# Pairing a minibinder with a strand of 7,8-dihydroneopterin aldolase

A tyrosine sits where a loop runs into a beta strand on our target, 7,8-dihydroneopterin aldolase from Fusobacteriota. A 66-residue minibinder lays its second strand alongside. All structures and outcomes here come from computer prediction, with nothing measured in a lab.

Target: MQVKNIKAYGYHGALTEENILGQNFYADITLYKSLKKAGETDELDESISYVDVYYDVEGIIKNKKFKLIEALAEKIAQTLLEKYSIKKVKVKIRKPGAPINGNFDYVGVEITREAKDYESK

Starting binder: DPGARLVQAFTIYVEDREGRPLTSRLFLSPDMPEAEIERQLEARRRYFRRHARSVRIERQPPVLVR

Folding the sequences together gives this model.
Amino acid sequence: MQVKNIKAYGYHGALTEENILGQNFYADITLYKSLKKAGETDELDESISYVDVYYDVEGIIKNKKFKLIEALAEKIAQTLLEKYSIKKVKVKIRKPGAPINGNFDYVGVEITREAKDYESK
Amino acid sequence: DPGARLVQAFTIYVEDREGRPLTSRLFLSPDMPEAEIERQLEARRRYFRRHARSVRIERQPPVLVR
Repeated sequence: MQVKNIKAYGYHGALTEENILGQNFYADITLYKSLKKAGETDELDESISYVDVYYDVEGIIKNKKFKLIEALAEKIAQTLLEKYSIKKVKVKIRKPGAPINGNFDYVGVEITREAKDYESK
Repeated sequence: DPGARLVQAFTIYVEDREGRPLTSRLFLSPDMPEAEIERQLEARRRYFRRHARSVRIERQPPVLVR
């Protein structure tokens, strides 16, 4: 399941100006659901909702604040793995920067995580 | 592909506080000045040195993104 181009206004960044003024962030999500769970029933209510994932990710971007977008990506991945009981998630976050500054402000991150990556021993 | 952009790519290798290996990919503008690239990389090194056992950043061949 893929949820692409989730746009949200957030306050992430290492610079004080970014934390005060904010900017748009974009997320692409790939969810890898267990085939055994999907094959056990034919009910759509056991399927992952595109809209629910969209708003979960949008909410994290809007309501959290991290200095690095890597930390934002980790928070999104952990939240989705815990909420949806999925095997693996890919999270891509983009901060395209201001158009007047050209494209030199672009920062992107991509991670792939499994539930075990967040387990405590 | 006219919609694709070539970005500078880096792999960040982290050993977390419990010794688990984690990796991330970082993409930076092709037009980013080298001084700003170094500031971006140093910000990651500083962050992970505080929150992980180790961090290493490896520059990769450029990558096409959309």

Each design makes replacements in the parent, the best binder so far, and they carry forward only if it ranks better.

## Phenylalanine 27 to tyrosine

Binder Phe27 pairs backbones with target Gly108 and rests against Gly108, Val109 and Glu110. What does adding a hydroxyl do?

Prediction: The design ranks about level with the parent. Tyr27 hydrogen-bonds to target Glu110, but packing against Val109 and Glu110 disappears, as does binder Arg25's salt bridge to Glu110. These changes may cancel.

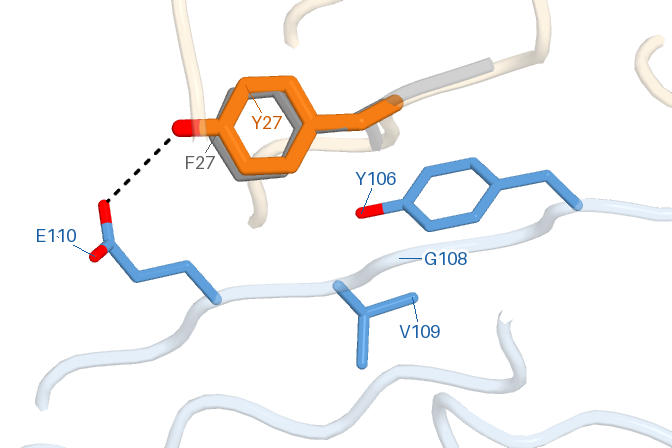
Phenylalanine 27 (gray) to tyrosine (orange), with target Gly108, Val109 and Glu110 (blue). Each close-up shows one of several predicted models, with close polar atoms joined by dashes; the description keeps to bonds found in a majority of the models.

## Serine 24 to threonine, arginine 44 to tyrosine

Binder Ser24 hydrogen-bonds to target Arg113, while the helix's Arg44 touches target Leu68 and forms a salt bridge with Glu70. How do these replacements fare?

Prediction: The calculation strongly disfavors them and cannot place the binder reliably. Losing the positive charge is a plausible cause, though neither replacement is isolated.

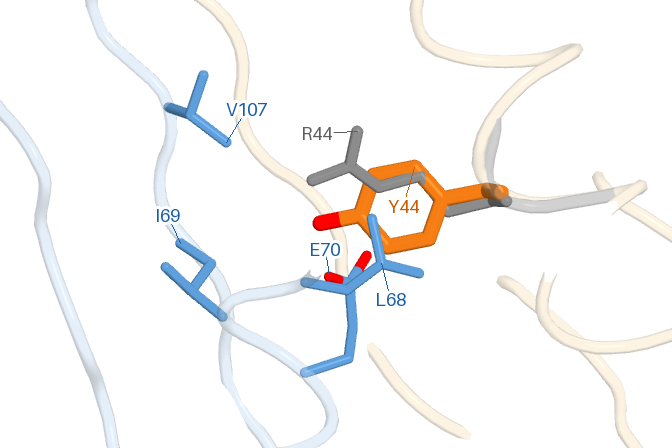
Arginine 44 to tyrosine, overlaid on the parent's pose, with target Leu68 and Glu70.

## Leucine 22 to isoleucine, serine 29 to leucine

Binder Leu22 touches target Arg113 and Asp117. The binder's loop residue Ser29 hydrogen-bonds to the backbones of target Asn103 and Tyr106. What happens when both change?

Prediction: This design scores far below the parent, with no dependable pose. Leucine lacks serine's hydroxyl, which may contribute.

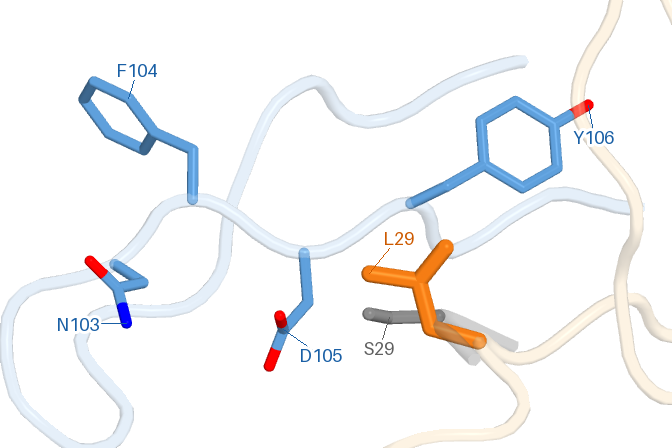
Serine 29 to leucine, with target Asn103, Phe104 and Tyr106.

## Leucine 26 to phenylalanine, leucine 28 to arginine

On the binder's pairing strand, Leu26 grazes target Glu70, Val107 and Gly108, and Leu28 rests on Val107. Do larger side chains suit them?

Prediction: The pair ranks far worse, leaving the binder's placement uncertain. Crowding, or a charge beside nonpolar valine, could be responsible.

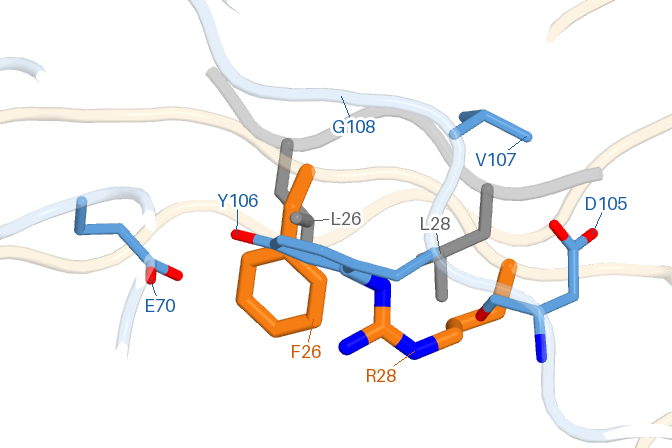
Leucine 26 to phenylalanine and leucine 28 to arginine, around target Val107.

## Alanine 43 to glycine

Ala43, in the binder's helix, only brushes target Leu68. Does its methyl group matter?

Prediction: The ranking hardly moves. Gly43 makes no consistent target contact, suggesting that the original touch adds little.

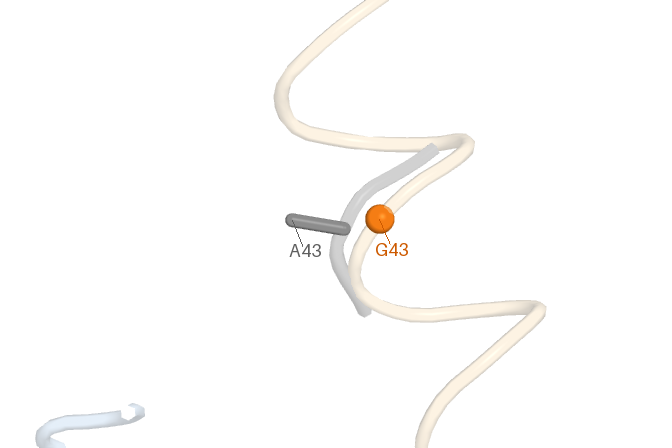
Alanine 43 to glycine, with no target residue near enough to show.

## Serine 29 to isoleucine, valine 65 to aspartate

Binder Ser29 hydrogen-bonds to the target loop, while Val65, on the binder's last strand, skims target Lys92 and Tyr106. What comes of switching their polarity?

Prediction: The design scores below the parent. Asp65 gains a salt bridge to target Lys92 and a hydrogen bond to Tyr106. Ile29 still touches target Phe104 and Tyr106 but loses serine's hydrogen bonds, perhaps outweighing those gains.

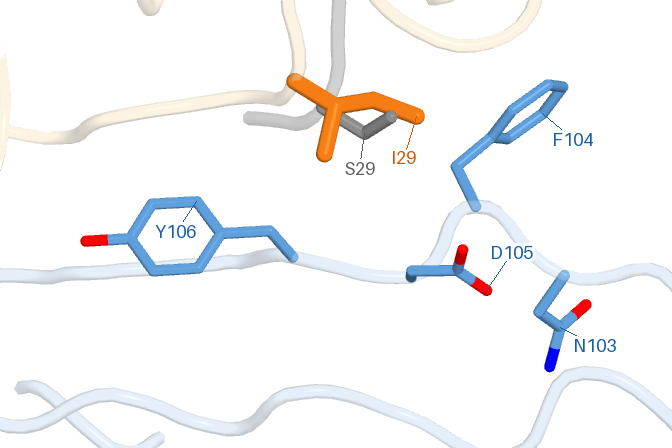
Serine 29 to isoleucine, with target Asn103, Phe104 and Tyr106.

## Leucine 26 to tryptophan, leucine 28 to phenylalanine

Both binder leucines meet target Val107, Leu26 only lightly. How do aromatic rings compare?

Prediction: They are heavily disfavored, and no trustworthy pose emerges. Neither adds charge, so bulk is the likelier problem.

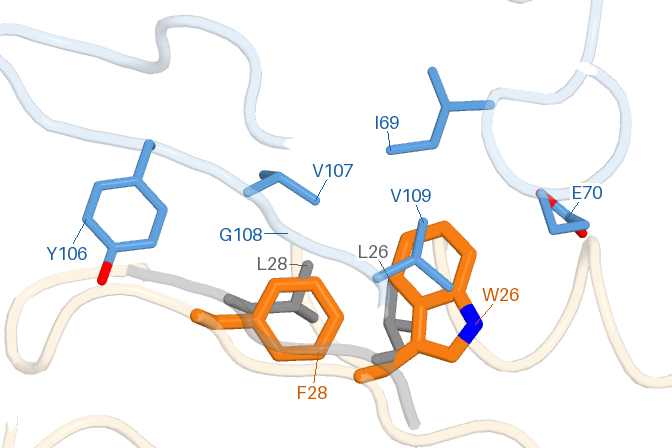
Leucine 26 to tryptophan and leucine 28 to phenylalanine, with target Glu70 and Val107.

## Leucine 28 to valine, serine 29 to asparagine

Binder Leu28 and Ser29 meet target Val107 and the preceding loop. What if one shrinks and the other grows?

Prediction: The result ranks worse. Val28 merely grazes target Tyr106, Asn29 keeps only its backbone bond to Tyr106, and binder Phe27 loses some packing. The local fit seems to loosen.

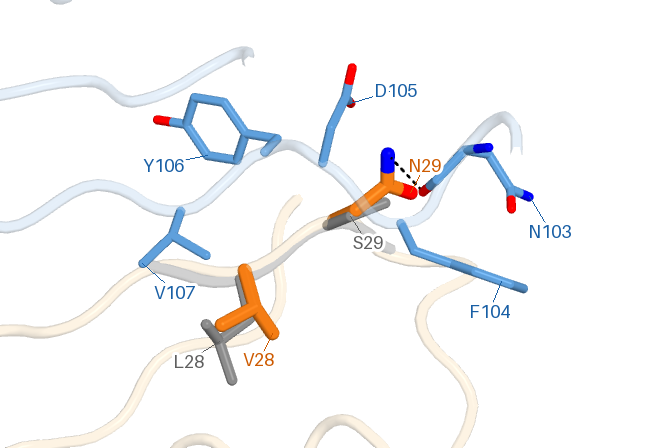
Leucine 28 to valine and serine 29 to asparagine, with target Tyr106 and Val107.

## Leucine 28 to tyrosine

Can tyrosine take over binder Leu28's contact with target Val107?

Prediction: It scores far below the parent, without a reliable pose. This lone replacement suggests that the space suits leucine much better than a large, rigid ring.

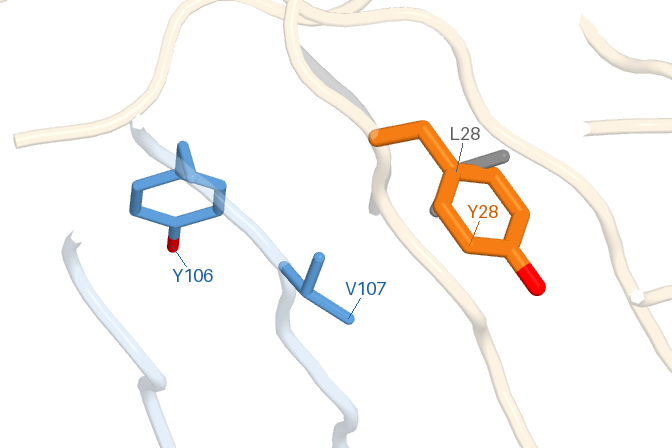
Leucine 28 to tyrosine, with target Tyr106 and Val107.

## Arginine 44 to lysine

Binder Arg44 leans on target Leu68 and pairs its charge with Glu70. Is lysine equivalent?

Prediction: Lysine is strongly disfavored, and the pose becomes uncertain. Since the charge is preserved, arginine's reach or its flat, hydrogen-bonding tip probably matters.

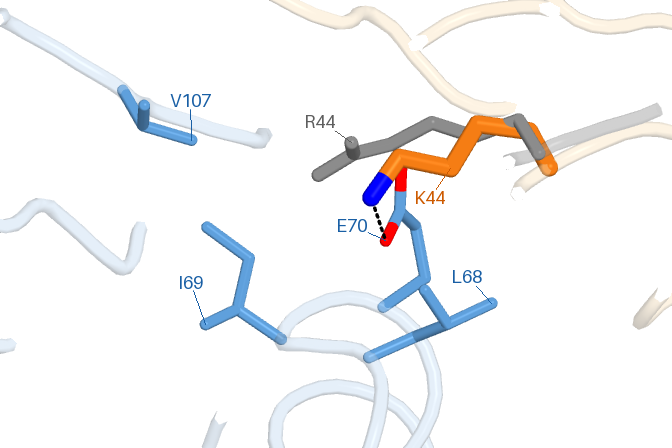
Arginine 44 to lysine, with target Leu68 and Glu70.

## Glutamate 18 to phenylalanine

Glu18, in a binder loop, brushes the target's tail at Glu119, Ser120 and Lys121. What does a ring do here?

Prediction: Design and parent roughly tie. Phe18 settles against target Ser120, but contact with a possibly flexible tail may be worth little.

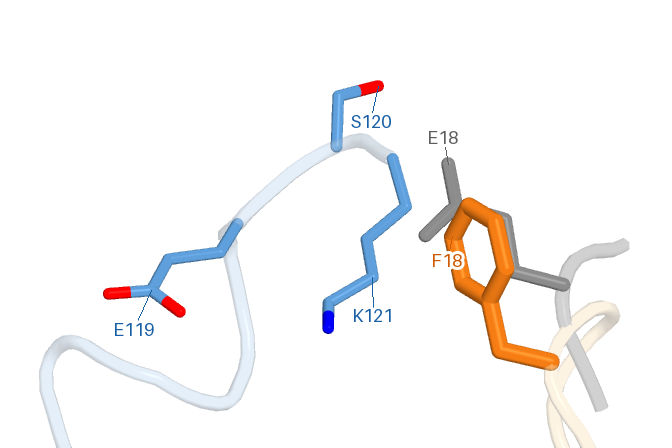
Glutamate 18 to phenylalanine, with target Glu119, Ser120 and Lys121.

## Serine 24 to isoleucine

Binder Ser24, on the pairing strand, hydrogen-bonds to target Arg113. What follows if it becomes nonpolar?

Prediction: The design ranks better and becomes the parent. Ile24 gives up that bond and packs against target Glu70 and Ile111. Its branched side chain suits a strand and probably buries more surface between the target's helix and strand.

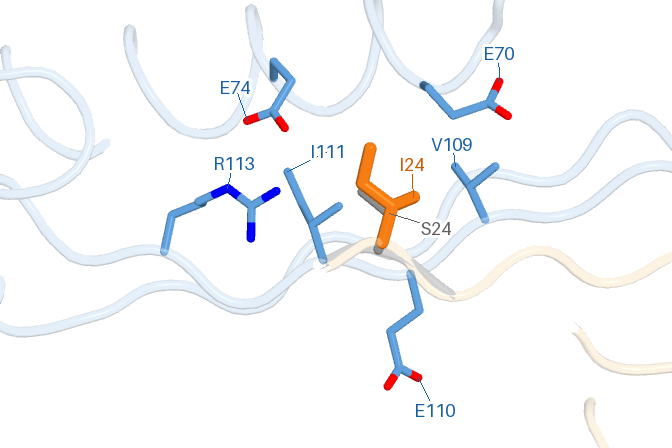
Serine 24 to isoleucine, with target Glu70, Ile111 and Arg113.

## Arginine 20 to tryptophan, arginine 25 to glutamate

Binder Arg20 hydrogen-bonds to the backbones of target Lys116, Asp117 and Glu119, and binder Arg25 forms a salt bridge with target Glu110. How does replacing both strand arginines turn out?

Prediction: The calculation disfavors it. Trp20 touches target Lys116, Asp117 and Lys121 and hydrogen-bonds to Asp117. Glu25 retains only backbone pairing with target Glu110, where like charges may repel, though either replacement could be responsible.

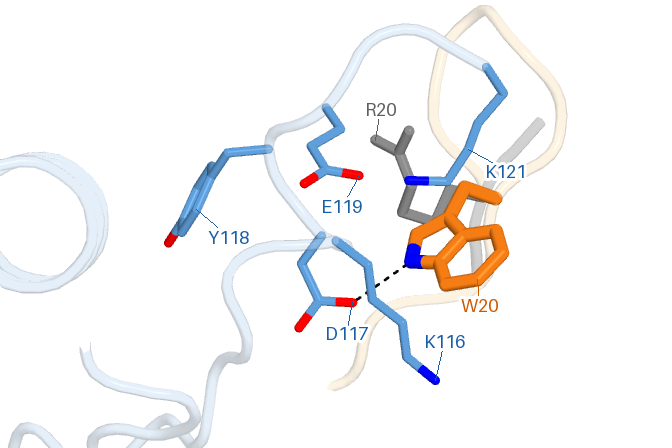
Arginine 20 to tryptophan, with target Lys116, Asp117 and Lys121.

## Alanine 4 to leucine, aspartate 16 to asparagine

Neither Ala4, in a binder loop, nor Asp16, on its first strand, consistently touches the target. Does changing them register?

Prediction: The pair scores above the parent, and both carry forward. Leu4 still has no stable contact, and Asn16 just grazes target Asp117. The contacts don't explain the gain, although removing a negative charge near Asp117 might help.

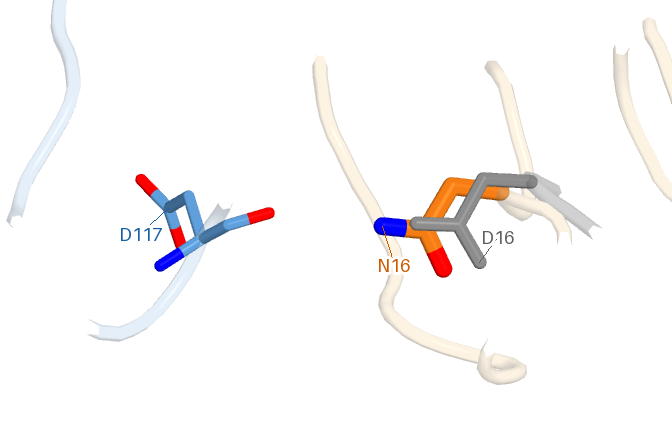
Aspartate 16 to asparagine, with target Asp117.

## Arginine 20 to leucine

Binder Arg20 now lies against target Lys116 and Asp117, hydrogen-bonding to Lys116's backbone. How does leucine compare?

Prediction: It ranks far worse, with no convincing placement. Its side chain cannot hydrogen-bond, which probably suits this polar patch poorly.

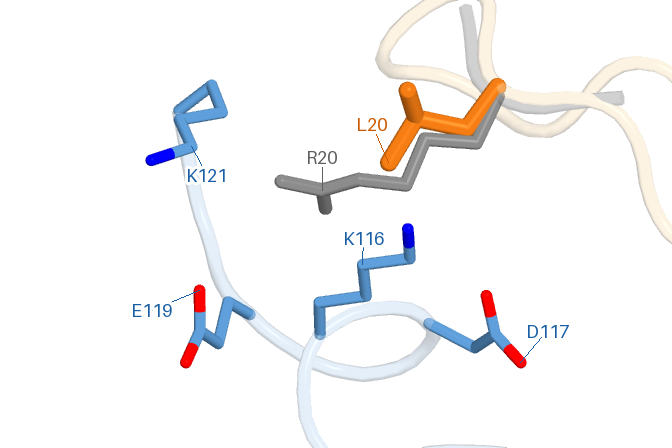
Arginine 20 to leucine, overlaid on the parent's pose, with target Lys116 and Asp117.

## Arginine 5 to methionine

Arg5, on the binder's first strand, rests on target Tyr106. Does its charge count?

Prediction: The ranking is essentially unchanged. Met5 keeps the contact, suggesting that a long neutral chain serves equally well.

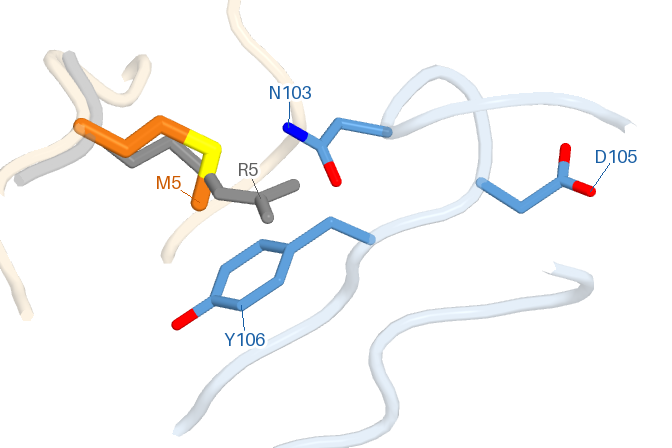
Arginine 5 to methionine, with target Asn103, Asp105 and Tyr106.

## Threonine 23 to glutamine, methionine 32 to leucine

Binder Thr23 hydrogen-bonds through its backbone to target Arg113, and Met32, in a binder loop, touches target Phe104. What do these replacements bring?

Prediction: The design falls below the parent. Both contacts persist, while binder Glu18 loses a hydrogen bond to target Lys121's backbone. The contacts offer no clear explanation.

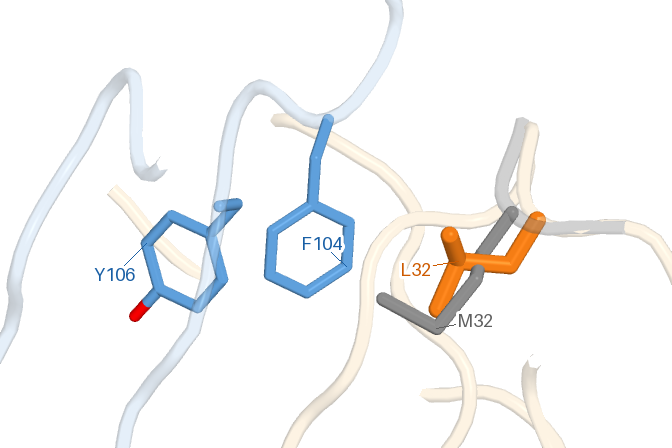
Methionine 32 to leucine, with target Phe104 and Tyr106.

## Phenylalanine 27 to tyrosine, leucine 28 to alanine

Binder Phe27 and Leu28 together cover target Val107 through Glu110. How does an added hydroxyl combine with a shortened neighbor?

Prediction: The combination is strongly disfavored. Tyr27 keeps only its contacts with target Gly108, Ala28 loses target Val107, and binder Arg25's salt bridge disappears. Tyrosine alone is about neutral in the starting binder, so alanine is the likelier cause.

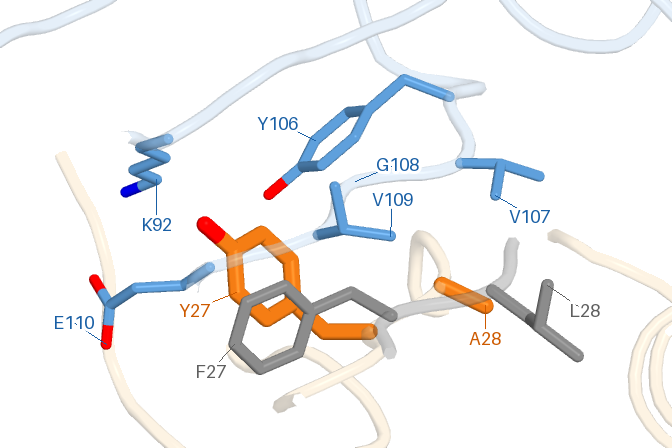
Phenylalanine 27 to tyrosine and leucine 28 to alanine, with target Tyr106 through Glu110.

## Alanine 4 to leucine, aspartate 16 to asparagine and serine 24 to isoleucine together

The best design carries these three replacements and ranks far better than the start, with a confidently predicted interface.

Final binder: DPGLRLVQAFTIYVENREGRPLTIRLFLSPDMPEAEIERQLEARRRYFRRHARSVRIERQPPVLVR

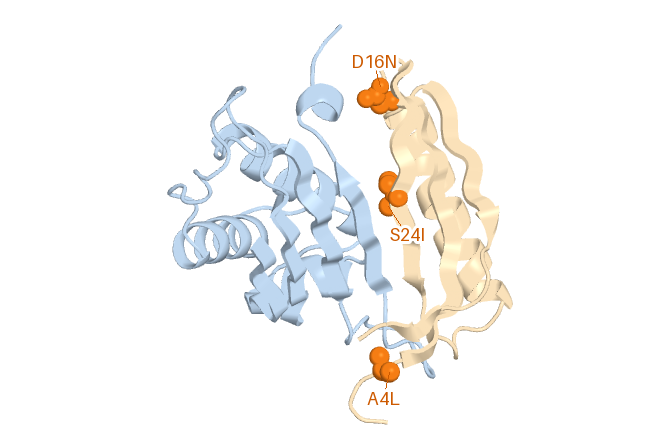
The final complex, with the target pale blue, the binder pale orange and the replaced side chains as orange spheres.

## What this target wants

The predictions favor a binder whose backbone pairs at positions 25, 27 and 29 with target Glu110, Gly108 and Tyr106. Along that stretch, they favor fitted nonpolar side chains: Ile24 against target Ile111, Leu28 against target Val107 and a ring at 27.

Polar contacts flank this core. The preferred binder residues are Arg44 at target Glu70, Arg20 at target Lys116 and, on evidence from paired replacements only, Arg25 and a small Ser29. Binder Leu4 and Asn16 are favored together, while positions 5, 18 and 43 tolerate the replacements tried.

The calculations argue against enlarging or shrinking binder Leu28, placing leucine at 20, or assuming that lysine can stand in for Arg44.